Scientist: The target is a GAD-related domain-containing protein from Eubacteriales, possibly a single domain of it. Its site combines hydrophobic helix and strand surfaces with loops bearing aromatic and charged residues.

The target sequence is: MNTVALQDFQSYAKVNDNVINKFKNKISKTLLKIWQNYGLGTFMNGYIKVINPDDYQSIIDNTYFPYKDAVPIFVTAFGDIITLESGEYISIMYFRYGKCELMLKDFDFF

The starting minibinder, 67 residues long, is: SKIDFSKFRDLTEEEKIEVGRKVIEILKKAGKISDEEAKEKLEKVKKNPDSMRGIVLELLAFLLNSN

Here is the predicted structure of the unmutated complex.
């Protein structure tokens, strides 16, 4: 795993086992490693925050209708919510503008 | 209760360009994109600063990619 983006990670909490067990089959192995090795926190000069999905799931469930399996995994400093869709896609919700865009359909290649 | 959107602010166009520049540099340093791809991405961000969000998603997809 290339960790250049995580060089300045500042943790504020560990991801407890209840959250790991709940989401381990709904997220990528790489995100699980980030949870286990870094926890919840910020990186990229504080622009990106690794969040607990339970803290944001109700917003996604009430706003983001096209993707019923969406798991919120990051937020940005100005309120974008980044979701993992069906374990295969990521998308961004521009909550301030009331819209959602699918930016990448398949991210399991490099 | 978890996100107070009254406290978030929109980034200025200049701030969006700077976020894009930083993300592009990370992608280049990580070997994901070439110098010429980085130049093209930066010119796109300068013309349309909101496009930096797509580049952020590219970085996050790269970070999250499993083998």
């Amino acid at each position: 795993m290339n960790t250049v983006a995580l060089q300045d990670f500042q943790s504020y909490a560990k991801v407890n086992d209840n959250v790991i067990n709940k989401f381990k089959n709904k997220i990528s192995k790489t995100l699980l490693k980030i949870w286990q090795n870094y926890g919840l926190g910020t990186f990229m000069n504080g622009y990106i925050k690794v969040i607990n999905p339970d803290d944001y799931q109700s917003i996604i469930d009430n706003t983001y209708f096209p993707y019923k399996d969406a798991v919120p995994i990051f937020v940005t400093a100005f309120g974008d919510i980044i979701t993992l869709e069906s374990g295969e896609y990521i998308s961004i919700m521009y909550f301030r503008y009331g819209k959602c865009e699918l930016m990448l359909k398949d991210f399991d290649f490099f | 209760s978890k996100i107070d959107f009254s406290k978030f602010r929109d980034l200025t166009e200049e701030e969006k360009i700077e976020v894009g520049r930083k993300v592009i540099e990370i992608l280049k340093k990580a070997g994901k994109i070439s110098d010429e791809e980085a130049k093209e991405k930066l010119e796109k961000v300068k013309k349309n600063p909101d496009s930096m969000r797509g580049i952020v998603l590219e970085l996050l997809a790269f970070l999250l990619n499993s083998n």

Colleague: The structures and effects we discuss are computed predictions, plausible but unverified by measurement. Each variant is made from, and compared with, the best design so far, which we call the template.

Scientist: What does leucine 64 to methionine do in the binder's third helix?

Colleague: It is predicted to weaken binding. Methionine keeps the backbone hydrogen bond to target Thr30 and still rests against Leu31, Phe74 and Ile90, but loses Phe107. Branched leucine may fit this patch better, and it stays.

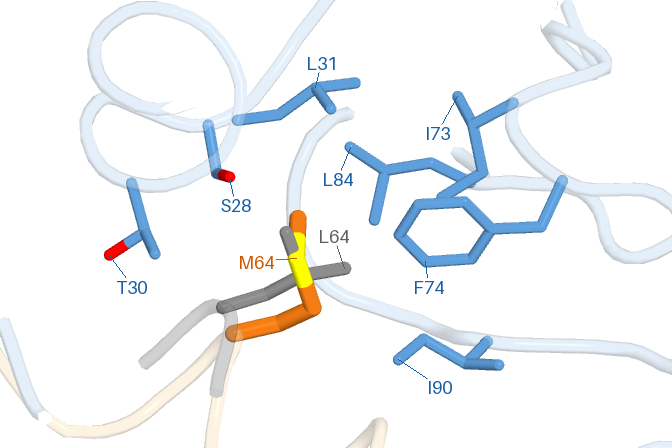
Leucine 64 to methionine near target Thr30, Leu31, Phe74 and Ile90, with the old side chain gray, the new one orange and target residues blue. Throughout, dashed lines are the polar contacts of just the one model drawn; some don't hold up in repeat predictions, and the text doesn't count them.

Scientist: And phenylalanine 62 to valine with leucine 63 to tyrosine, in the same helix?

Colleague: The modelled interaction gets much weaker. In the template, Phe62 touches target Asn2, while Leu63 nestles against target Leu6, Ile34 and Phe43. The variant cannot be placed reliably. Tyrosine may crowd that hydrophobic patch, but the two effects aren't separated.

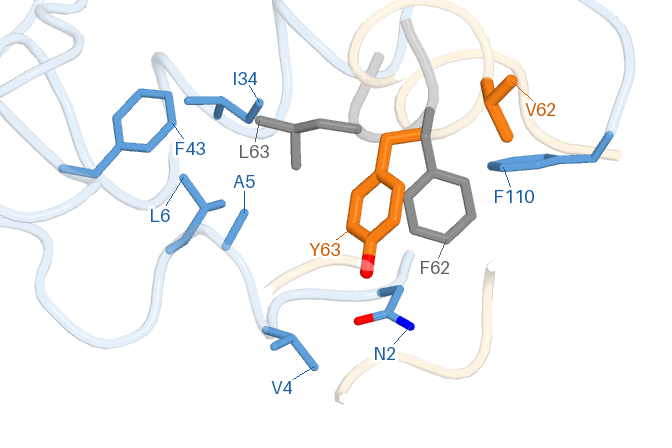
Phenylalanine 62 to valine and leucine 63 to tyrosine, overlaid on the template's pose near target Asn2, Leu6, Ile34 and Phe43.

Scientist: How about lysine 16 to methionine in the first helix, with valine 56 to phenylalanine in the third?

Colleague: That underperforms badly in silico, with no dependable binding position. Lys16 has no lasting target contact, whereas Val56 lies against target Tyr47 and Ile48. An oversized ring there is the likelier cause, though unproven.

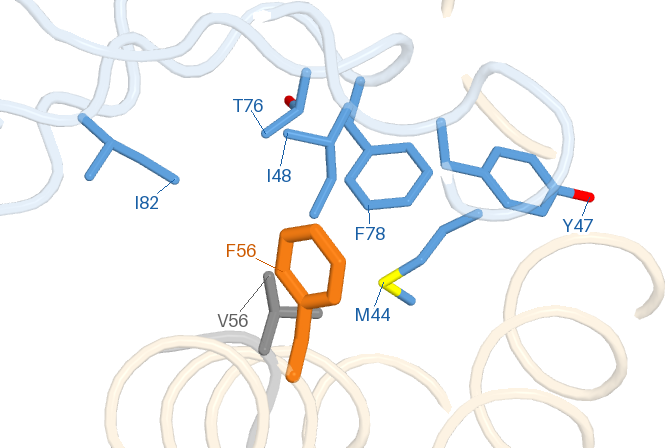
Valine 56 to phenylalanine near target Tyr47 and Ile48.

Scientist: What about arginine 53 to lysine with leucine 63 to lysine, both in the third helix?

Colleague: Predicted binding weakens sharply, and the placement becomes uncertain. Arg53 normally forms a salt bridge with target Asp80 and leans on Phe78 and Tyr94. Lys63 would also bring charge into a hydrophobic patch, so either mutation could hurt.

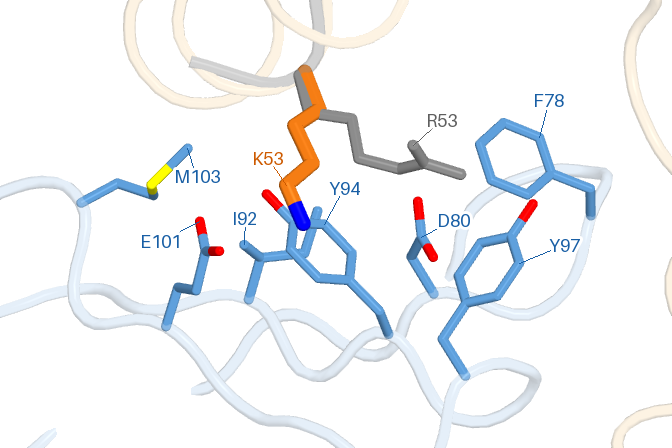
Arginine 53 to lysine, overlaid on the template's pose near target Phe78, Asp80 and Tyr94.

Scientist: What happens with arginine 9 to leucine, in the binder's opening loop?

Colleague: It is predicted to strengthen binding and becomes the template. Arg9 only grazes target Phe78 and Arg96. Leu9 sits against target Ala77, and their backbones share a hydrogen bond. Binder Arg53 also gains one to the backbone of target Phe78. Leucine may help the loop settle by removing a positive charge near target Arg96.

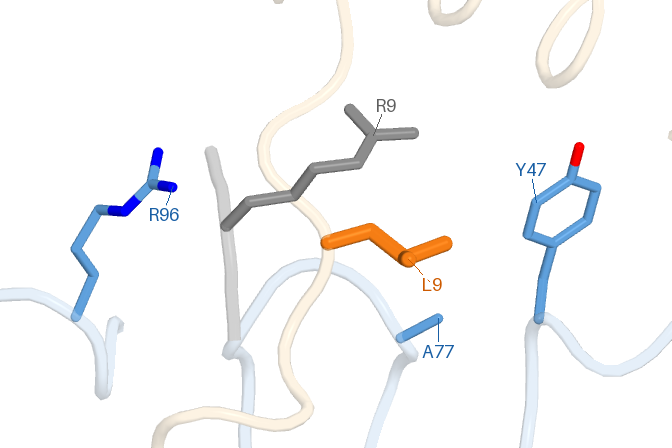
Arginine 9 to leucine near target Tyr47, Ala77 and Arg96.

Scientist: And leucine 11 to glycine, along that loop?

Colleague: The modelled interaction gets far weaker. The contact with target Phe78 disappears and the binder shifts. Its Phe5 and Phe8 find new contacts, but Leu9 loses its bond to target Ala77, and Asp10 its salt bridge to target Arg96. Leu11 probably anchors the loop as flexible glycine cannot.

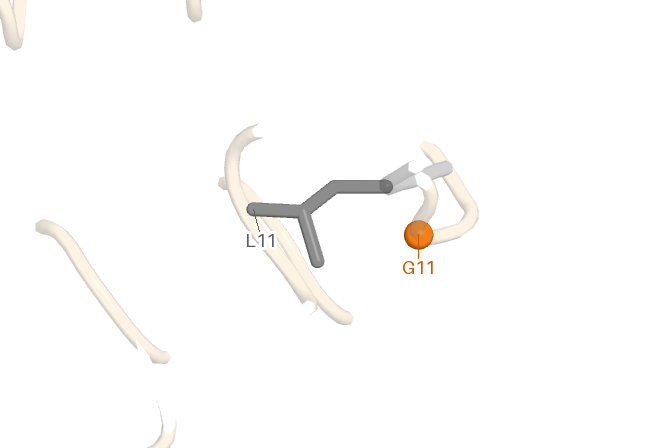
Leucine 11 to glycine, with the old binder overlaid on the new pose.

Scientist: What of lysine 22 to glutamine in the first helix, with asparagine 65 to methionine in the tail?

Colleague: Predicted binding is essentially unchanged, so the template stays. Lys22 rests on target Asn45, while glutamine only brushes Asn45 and Tyr47. Met65 gives up asparagine's contact with target Phe107. Neither original contact seems crucial.

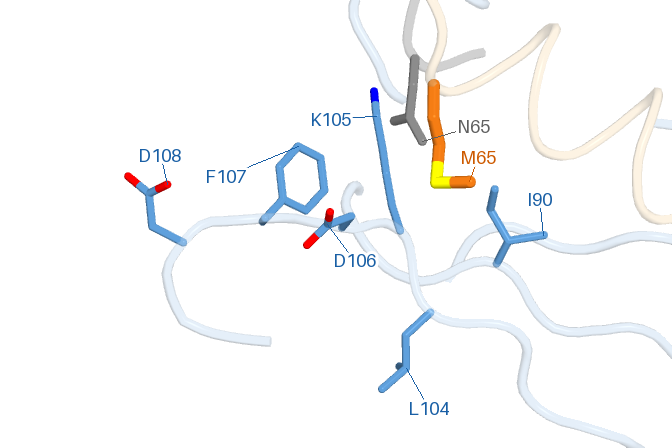
Asparagine 65 to methionine near target Ile90 and Phe107.

Scientist: How does glycine 54 to glutamate fare in the third helix?

Colleague: It underperforms by a wide margin in silico. Glycine has no stable target contact, and glutamate reaches target Met103, but neighbouring binder Arg53 loses its bond to the backbone of target Phe78. The added bulk or charge may disturb that arginine.

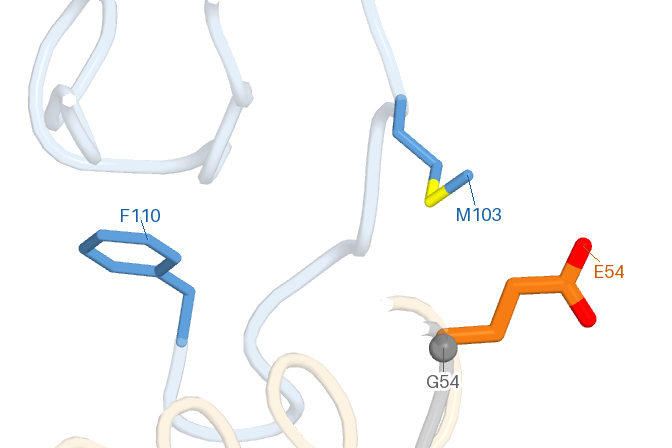
Glycine 54 to glutamate near target Met103 and Phe110.

Scientist: And arginine 53 to lysine on its own?

Colleague: It is predicted to weaken binding greatly, leaving no trustworthy arrangement. Arginine engages target Asp80, Tyr94 and the Phe78 backbone together. Lysine keeps the charge, so the reach and hydrogen bonding of arginine's flat guanidinium group probably matter.

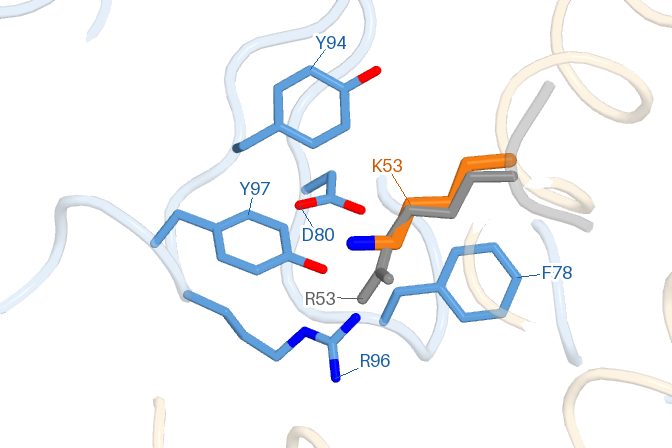
Arginine 53 to lysine near target Phe78, Asp80 and Tyr94.

Scientist: What does leucine 63 to aspartate do?

Colleague: Modelled binding becomes much weaker, with no reliable docking. Burying a carboxylate against target Leu6, Ile34 and Phe43 would be costly. The patch appears to prefer a medium-sized nonpolar side chain, which also fits the tyrosine and lysine variants.

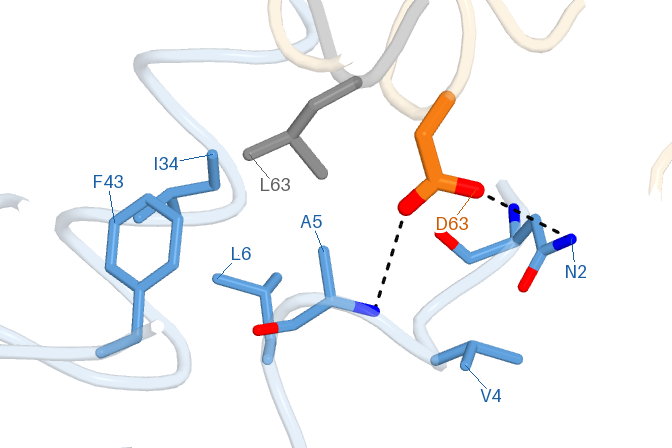
Leucine 63 to aspartate near target Leu6, Ile34 and Phe43.

Scientist: How about phenylalanine 5 to tyrosine in the opening loop, with serine 66 to glutamate in the tail?

Colleague: The pair outperforms the template in silico, and both carry forward. Glu66 keeps serine's backbone hydrogen bond to target Thr30 and adds contact with Met1. Yet Tyr5 has no consistent partner, whereas Phe5 touches target Ile59 and Phe95, and binder Leu59 loses target Ala5 and Met44. These contacts don't readily explain the gain.

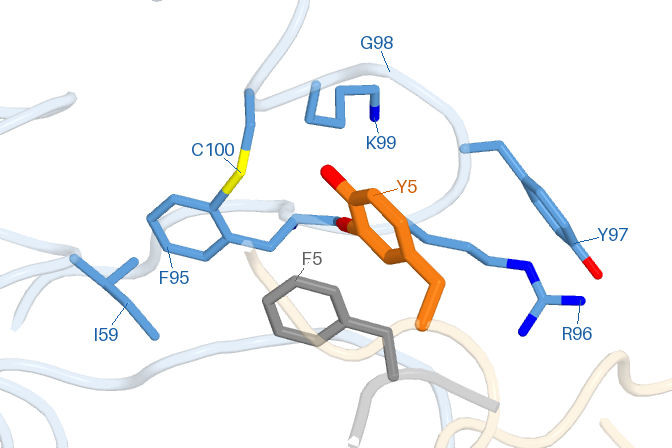
Phenylalanine 5 to tyrosine near target Ile59 and Phe95.

Scientist: And valine 19 to tyrosine, in the first helix?

Colleague: It is predicted to weaken binding substantially. Both side chains meet target Tyr47 and Phe78. Binder Leu59 regains target Met44, while binder Leu9 loses a contact with target Tyr47. The larger ring may crowd the loop, though the contact changes look small for such a drop.

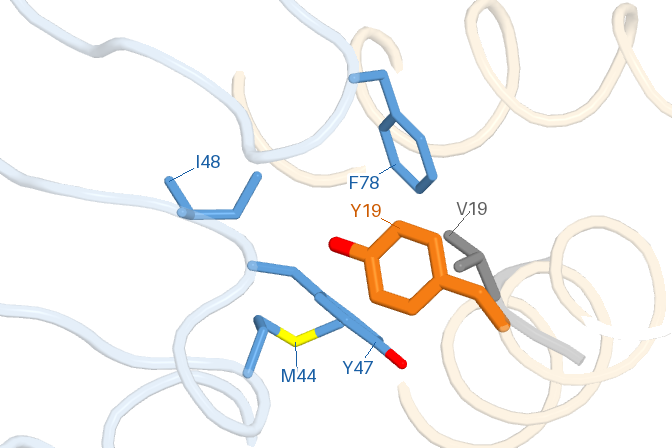
Valine 19 to tyrosine near target Tyr47 and Phe78.

Scientist: What about lysine 29 to leucine in the first helix, with leucine 60 to lysine in the third?

Colleague: The computed interaction gets far weaker, and the binder has no clear position. Template Lys29 touches target Val4, while Leu60 lies among target Phe43, Ile48, Phe74 and Ile82. Charge in that hydrophobic cluster is a plausible cause, but it isn't isolated.

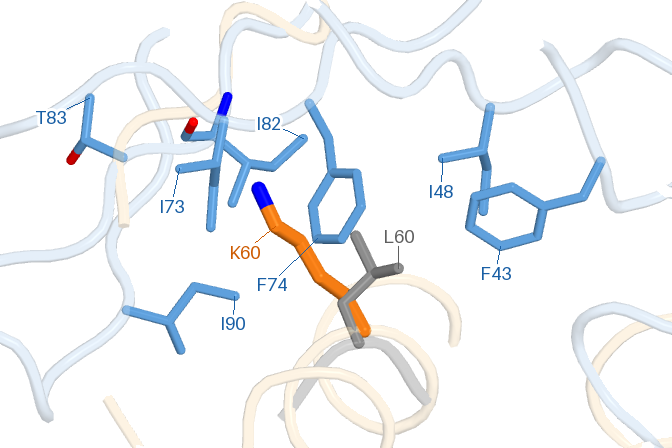
Leucine 60 to lysine, overlaid on the template's pose near target Phe43, Ile48, Phe74 and Ile82.

Scientist: And valine 56 to leucine with leucine 60 to tyrosine?

Colleague: This variant underperforms severely in silico, with no convincing fit. Val56 only skims target Ile48, Thr76 and Phe78, a helical turn from Leu60 in its cluster. Enlarging both may overfill this face of the helix, although either could be responsible.

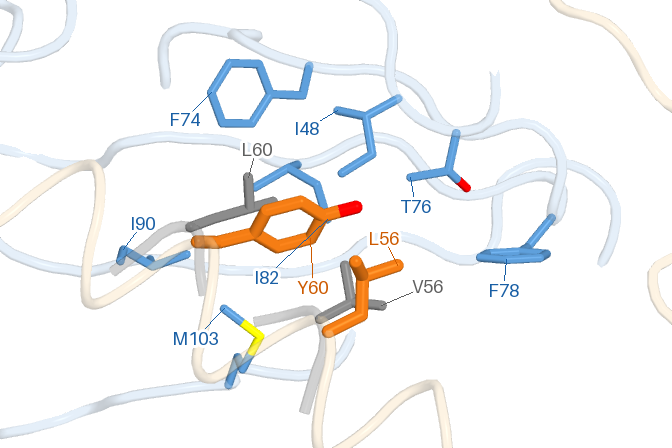
Valine 56 to leucine and leucine 60 to tyrosine near target Ile48, Phe74, Phe78 and Ile82.

Scientist: What comes of lysine 22 to isoleucine with phenylalanine 62 to aspartate?

Colleague: The modelled interaction gets stronger, and both join the template. Ile22 keeps the contact with target Asn45. Phe62 hardly reaches target Met1, whereas Asp62 hydrogen-bonds to target Asn2. Binder Leu59 regains target Met44, and binder Glu66 now bonds to the backbone of target Thr30, though binder Leu9 loses target Tyr47 and Arg96. A polar residue may suit position 62, but the credit belongs to the pair.

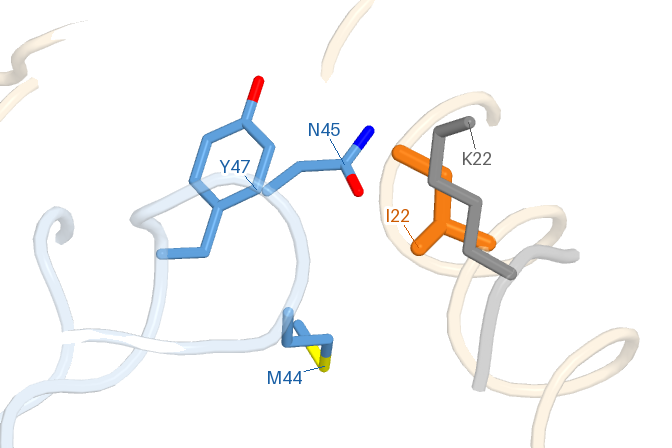
Lysine 22 to isoleucine near target Met44, Asn45 and Tyr47.

Scientist: And tyrosine 5 to glutamine, with glutamate 13 to glycine in the first helix?

Colleague: That is predicted to weaken binding. In the current template, Tyr5 does have partners, hydrogen-bonding to the backbone of target Gly46, Tyr47 and Ile48 and lying against Lys49, Val75, Thr76 and Ala77. Gln5 holds none of these. Binder Ile3 also loses its contacts there, although Phe8 gains target Val75. Position 13 has no steady target contact either way, but glycine could loosen the helix.

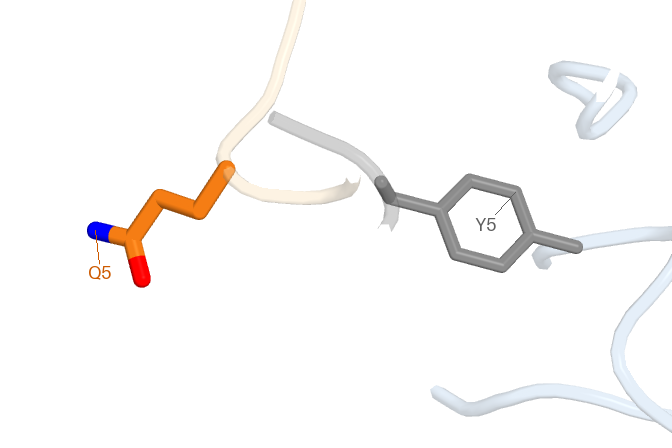
Tyrosine 5 to glutamine, with the old binder overlaid on the new pose.

Scientist: Which design comes out best overall?

Colleague: The one combining phenylalanine 5 to tyrosine, arginine 9 to leucine, lysine 22 to isoleucine, phenylalanine 62 to aspartate and serine 66 to glutamate. It far outperforms the start in silico, with a confidently predicted interface.

Its sequence is: SKIDYSKFLDLTEEEKIEVGRIVIEILKKAGKISDEEAKEKLEKVKKNPDSMRGIVLELLADLLNEN

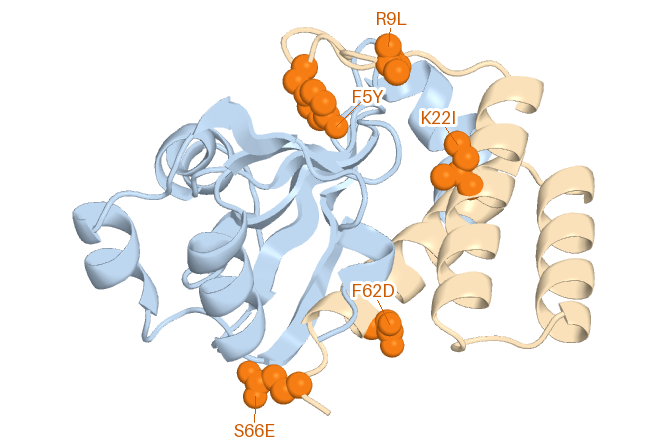
The final complex, with the target pale blue, the binder pale orange and side chains that differ from the start as orange spheres.

Scientist: So what does this target want from a binder?

Colleague: The predictions favor leucines at binder positions 60, 63 and 64, covering the hydrophobic surface around target Phe43 and Phe74. They favor arginine at 53, linking target Asp80 and Phe78, with glycine beside it and compact valines at 19 and 56.

In the opening loop, they favor Leu9 and Leu11 against target Ala77 and Phe78. Binder Tyr5, Ile22, Asp62 and Glu66 are supported only through paired mutations, and Tyr5's placement varies between models.

They disfavor charge or bulky rings at 60 and 63, larger side chains at 19, 54 and probably 56, lysine in place of Arg53, and glycine in place of Leu11.